The target is an ABM domain-containing protein from Mycobacteriales: MIAVIAEVRVKDGAESDFVAVVEALSRRVHEHEPGNLMYRLTRSPSETRQYKFIELYADGAALRAHGESPHFRASLDSMEGLLDGAPRIEYLDVVHLGE

The starting design is a 67-residue helical minibinder: MTSKELLEFAKENFEELQEGARKYGLKDIVIFIQFVYIKIYEYKEDGIELTEKELEYILEGIKKYLQ

Structure prediction before any mutation:
Amino acid sequence: MIAVIAEVRVKDGAESDFVAVVEALSRRVHEHEPGNLMYRLTRSPSETRQYKFIELYADGAALRAHGESPHFRASLDSMEGLLDGAPRIEYLDVVHLGE
Amino acid sequence: MTSKELLEFAKENFEELQEGARKYGLKDIVIFIQFVYIKIYEYKEDGIELTEKELEYILEGIKKYLQ
Repeated sequence: MIAVIAEVRVKDGAESDFVAVVEALSRRVHEHEPGNLMYRLTRSPSETRQYKFIELYADGAALRAHGESPHFRASLDSMEGLLDGAPRIEYLDVVHLGE
Repeated sequence: MTSKELLEFAKENFEELQEGARKYGLKDIVIFIQFVYIKIYEYKEDGIELTEKELEYILEGIKKYLQ
């Protein structure tokens, strides 16, 4: 199981357009990616242009399916003009906690 | 160079690779870095070796993003 935390800063005034792009992306992830176990957009309460994607994937094949998907690739094109700088992304191995 | 040697190097330098890719753009960090992570994961969990093409792709990215 792989966790992904992707931090992005959205350009001032682009927040509504960004959320709309992510809403469409999230719907497609839910519809087409059975290996995605969680896909959530979060926002800092104190830095309102700072967002984090919180994602879980069953395995490497699931993460590959996400990265290669047409809906993900299209969302990257839609986001390119909306972000203030490049994302910072963490890839995390999920530690299995017994029981 | 073997899959093990290349992927251990990429794992040890993963943060630097990501920082280098960030200088180029969104697709560089999302597509290349994610691919590298997936291959590190698959080698560790399942012993899956890189193909010649995949090895060349990662080497080219290392050359591009690590300075």

The site spans a helical face of the target (Leu63, Phe72, Leu76), a loop (Ala86, Pro87) and adjoining strands (Ile2, Ile89, Tyr91), with charges at Arg64, Asp77, Arg88 and Asp93. All structures and binding outcomes here are computed, not measured.

Round 1. Against the starting design, F14K/Y41H is predicted to make a far poorer binder. Originally, binder Phe14 rests on target Tyr91, while binder Tyr41 meets target Ile2, Asp59 and Gly60 and hydrogen-bonds to the Met1 backbone. The variant cannot be placed reliably, suggesting that at least one of these rings matters.

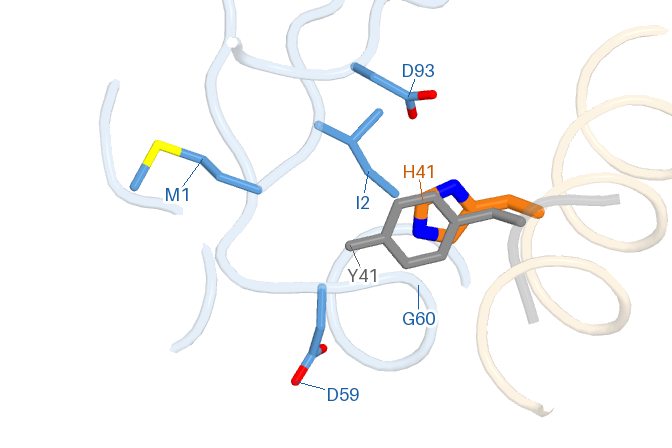
Y41H beside target Met1, Ile2, Asp59 and Gly60, with the old side chain gray, the new one orange and target residues blue. Dashes in these pictures mark polar contacts in a single prediction; the text counts only contacts that most of the models share.

Round 2. The predicted effect of L26F/Q34R is little change in binding. Binder Phe26 keeps leucine's contacts with target Leu76, Leu83 and Pro87 and adds Glu80. Binder Arg34 trades target Leu63 and Tyr91 for Phe72. A gain and a loss may be cancelling.

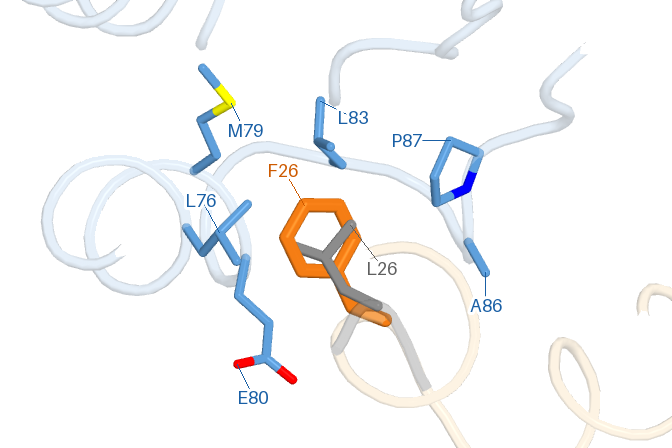
L26F among target Leu76, Glu80, Leu83 and Pro87.

Round 3. The sequence containing Q18Y/Y37N is expected to bind more loosely. Binder Tyr18 adds a hydrogen bond to the target's Pro87 backbone, but the small Asn37 gives up target Ile2, Leu63 and a hydrogen bond to Asp93. Binder Phe14 and Arg22 lose contacts too, and the losses plausibly outweigh the new bond.

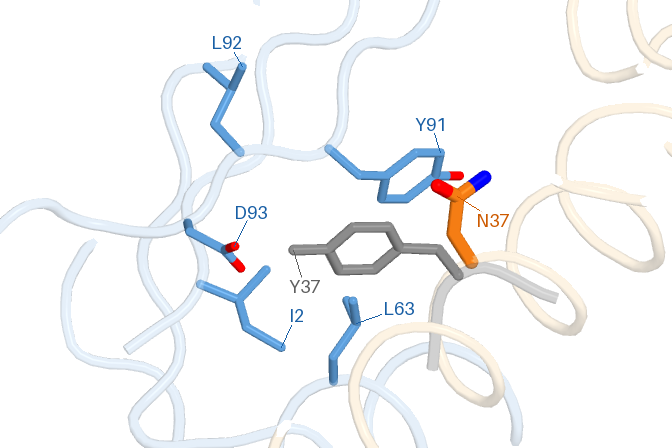
Y37N near target Ile2, Leu63, Tyr91 and Asp93.

Round 4. V30L/Q34Y is modelled as roughly binding-neutral. Binder Leu30 extends to target Pro87 and Ile89, and binder Tyr34 hydrogen-bonds to the target backbone at Leu63 and Gly67. Contacts lost by binder Ile38 and Tyr41 may offset this.

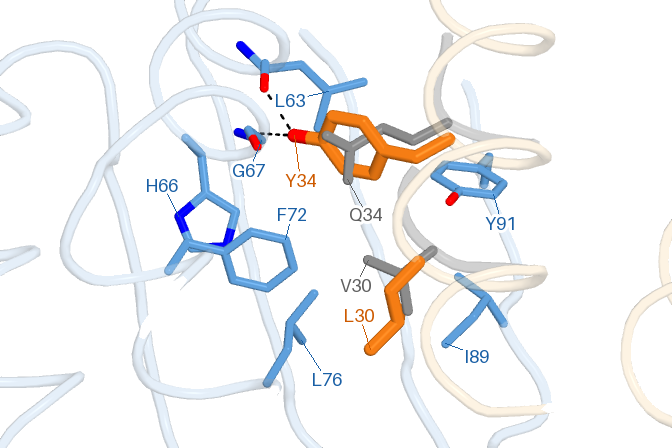
V30L/Q34Y with target Leu63, Gly67, Phe72, Leu76 and Ile89.

Round 5. Against the current lead, still the starting design, R22E/K27N is predicted to leave binding about the same. Binder Glu22 removes a positive charge beside target Arg88 but forfeits backbone hydrogen bonds to Ala86 and Pro87. Binder Asn27 drops the salt bridge to target Asp77. Relief of repulsion may balance these losses.

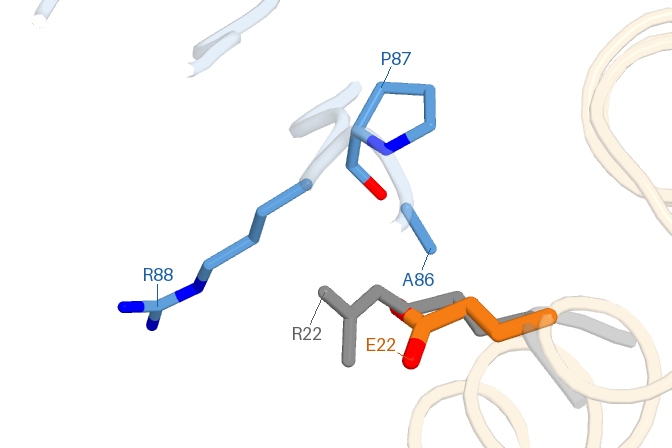
R22E beside target Ala86, Pro87 and Arg88.

Round 6. R22A is expected to make binding neither stronger nor weaker. Alanine only grazes target Ala86, and both the hydrogen bonds and the repulsion disappear, as does binder Glu19's salt bridge to target Arg88. Arginine seems to bring little net benefit here.

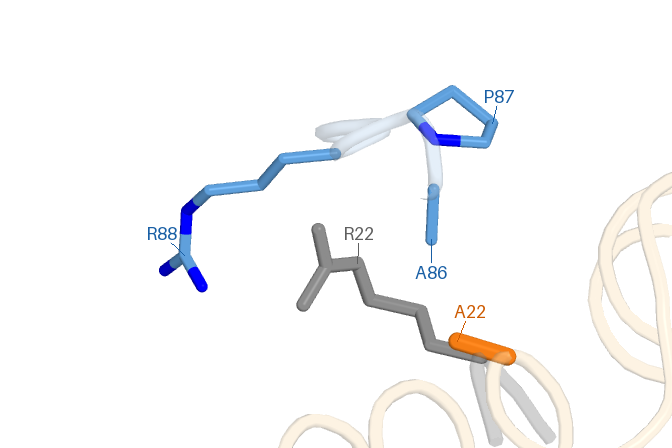
R22A beside target Ala86, Pro87 and Arg88.

Round 7. With V30Y/E42Y, the design is predicted to bind more loosely. Binder Tyr30 reaches the same target residues as Leu30 did, while binder Tyr42 exchanges the salt bridge with target Arg64 for contacts at Gly60 and Ala61. The lost charge pair or the extra bulk at position 30 could be responsible.

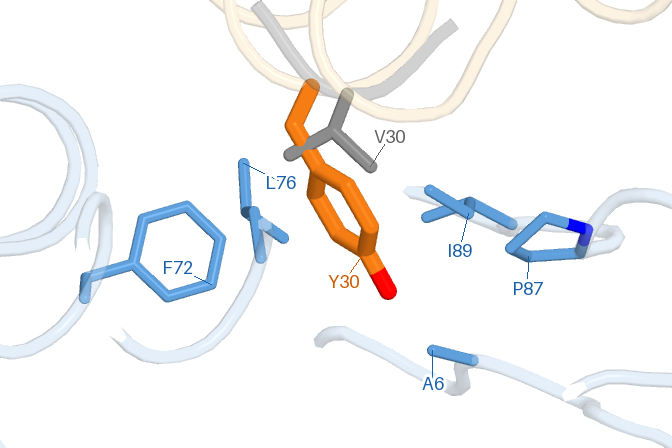
V30Y among target Phe72, Leu76, Pro87 and Ile89.

Round 8. For this binder, L26F/D46E helps predicted binding, and the variant becomes the current lead. Binder Phe26 again adds target Glu80 to its largely nonpolar patch, while binder position 46 makes no lasting contact before or after. The larger ring plausibly fills the patch better, though neither substitution is tested alone.

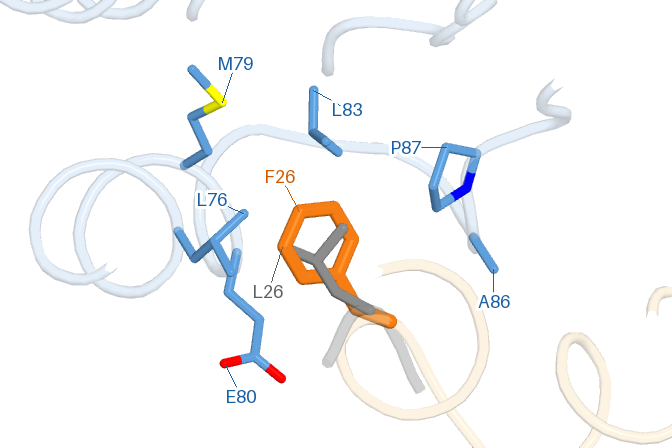
L26F with target Leu76, Met79, Glu80, Leu83 and Pro87.

Round 9. Against the current lead, F26Y/K44N is predicted to give a poorer binder. Binder Tyr26 loses target Glu80, and binder Asn44 loses the salt bridge to target Asp93. A hydroxyl may be unwelcome in the greasy patch, but the missing charge could equally explain the result.

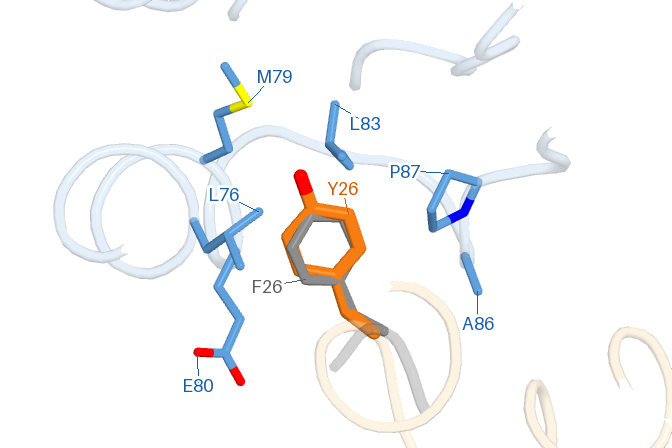
F26Y among target Leu76, Glu80, Leu83 and Pro87.

Round 10. The predicted effect of I29A/I31K is weaker binding. Binder Ile29 lies against target Pro87, and binder Ile31 against target Arg73 and Leu76. Neither replacement keeps a steady contact, probably because alanine is too short and lysine is a poor neighbor for arginine.

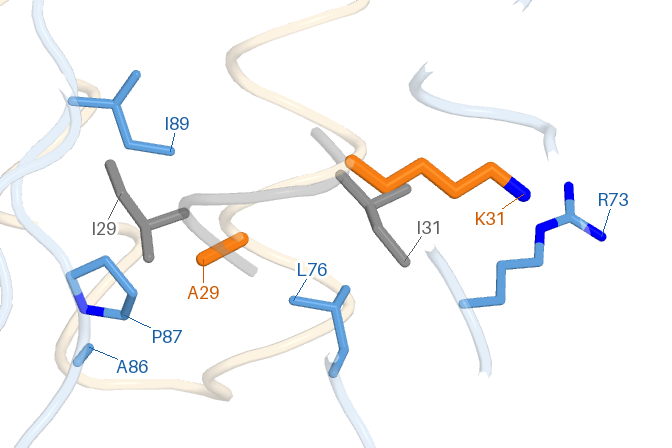
I29A/I31K near target Arg73, Leu76 and Pro87.

Round 11. The sequence containing G20K/Y24F is expected to bind more loosely. Both positions lie in the binder's first helix and neither engages the target before or after, so contacts do not explain the decline.

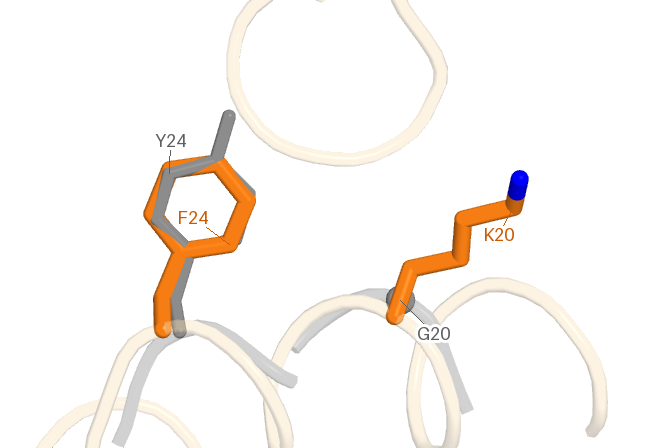
G20K/Y24F, with no target residue close enough to draw.

Round 12. Q34F/E42K severely hinders modelled binding, and no reliable bound arrangement emerges. In the current lead, binder Gln34 touches target Leu63 and Tyr91, and binder Glu42 pairs with target Arg64. Since position 34 has tolerated arginine and tyrosine in other pairs, charge reversal facing Arg64 is the likelier cause, though unproven.

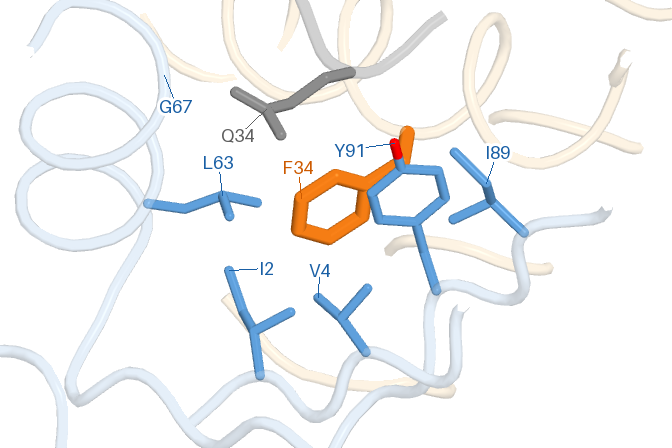
Q34F laid onto the earlier design's pose, near target Leu63, Gly67, Ile89 and Tyr91.

Round 13. Against the current lead, R22T is predicted to make a better binder, and it is carried forward. Binder Thr22 stays on target Ala86 without placing a positive charge by Arg88. That target arginine now pairs with binder Glu15 and touches binder Gln18, although binder Gln34 and Tyr37 lose some packing. Charge removal alone seems insufficient, because alanine and glutamate brought no gain in the starting design. Threonine's compact, branched shape or the newer background may matter.

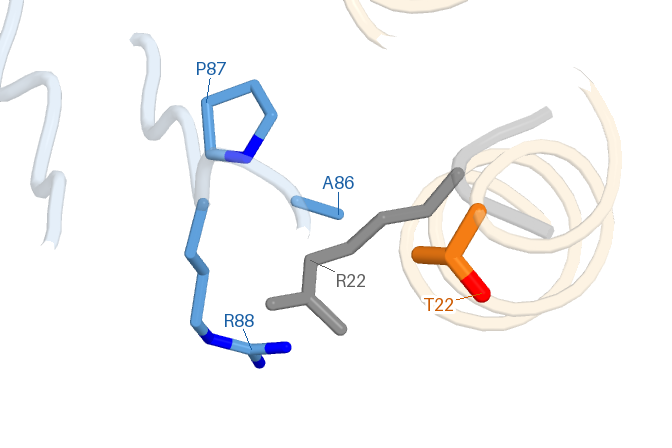
R22T beside target Ala86, Pro87 and Arg88.

Round 14. The expected effect of Y24K is much weaker binding. Neither side chain holds a target contact, yet binder Glu15 and Gln18 lose their new contacts with target Arg88. Binder Tyr24 may support the fold that positions the first helix.

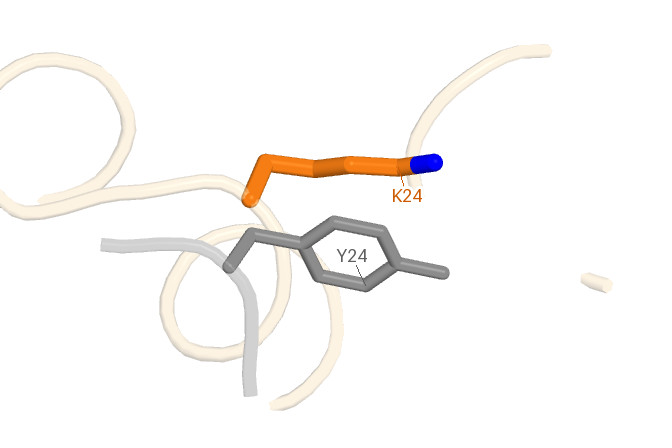
Y24K, with no target residue close enough to draw.

Round 15. The sequence containing F35D is predicted to bind far more loosely. Binder position 35 has no steady target contact in either form, but contacts shift elsewhere, and binder Tyr41 loses a hydrogen bond to target Asp93. Replacing a hydrophobic ring with aspartate, a charged and poor helix former, may unsettle the second helix.

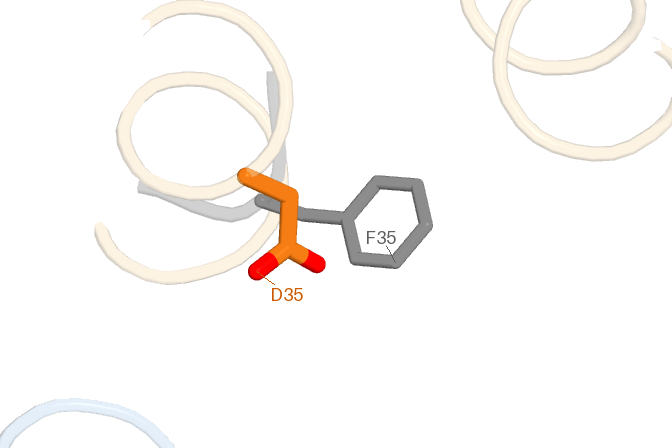
F35D, with no target residue close enough to draw.

Round 16. I29M/K39Y helps computed binding, and both substitutions are kept. Binder Met29 retains target Pro87 but leaves Ala86. Binder Tyr39 only brushes target Arg64, where lysine had placed a like charge. Binder Lys27, Val30 and Ile31 gain packing on target Asp77, Ile89 and Arg73, respectively. Reduced repulsion and better seating of the helix are both plausible, and their contributions cannot be separated.

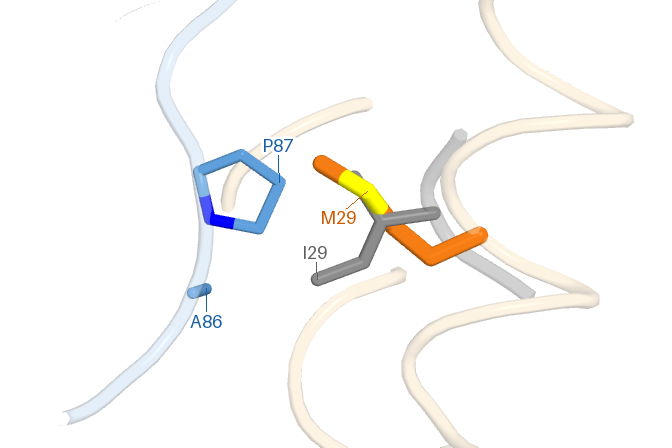
I29M beside target Ala86 and Pro87.

The best design carries R22T/L26F/I29M/K39Y/D46E and is predicted to bind far better than the start: MTSKELLEFAKENFEELQEGATKYGFKDMVIFIQFVYIYIYEYKEEGIELTEKELEYILEGIKKYLQ

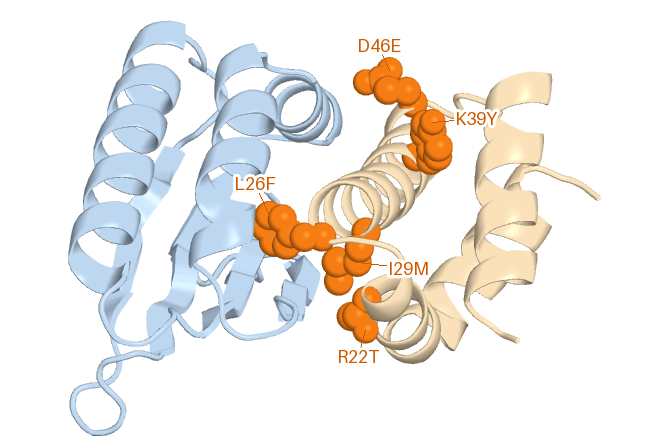
The final complex, with the target pale blue, the binder pale orange and side chains that differ from the start as orange spheres.

The predictions favor a largely hydrophobic second helix. On the binder, this means phenylalanine at 26 for the target patch around Leu76, Leu83 and Pro87, aliphatic side chains at 29, 30, 31 and 38, and tyrosines at 37 and 41 facing target Tyr91, Ile2 and Asp93. From the first helix, binder Phe14 also covers target Tyr91, binder Gln18 hydrogen-bonds to the target's Ile89 backbone, and threonine suits position 22. Most of these preferences are inferred from contacts or paired substitutions.

Around this core, the models favor complementary charges: binder Glu15 for target Arg88, Lys27 for target Asp77, Glu42 and Glu54 for target Arg64, and Lys44 for target Asp93. They argue against positive charges near target Arg64 or Arg88, against shrinking the packing residues, and against lysine at binder position 24 or aspartate at 35, where aromatic rings appear to matter even without steady target contact.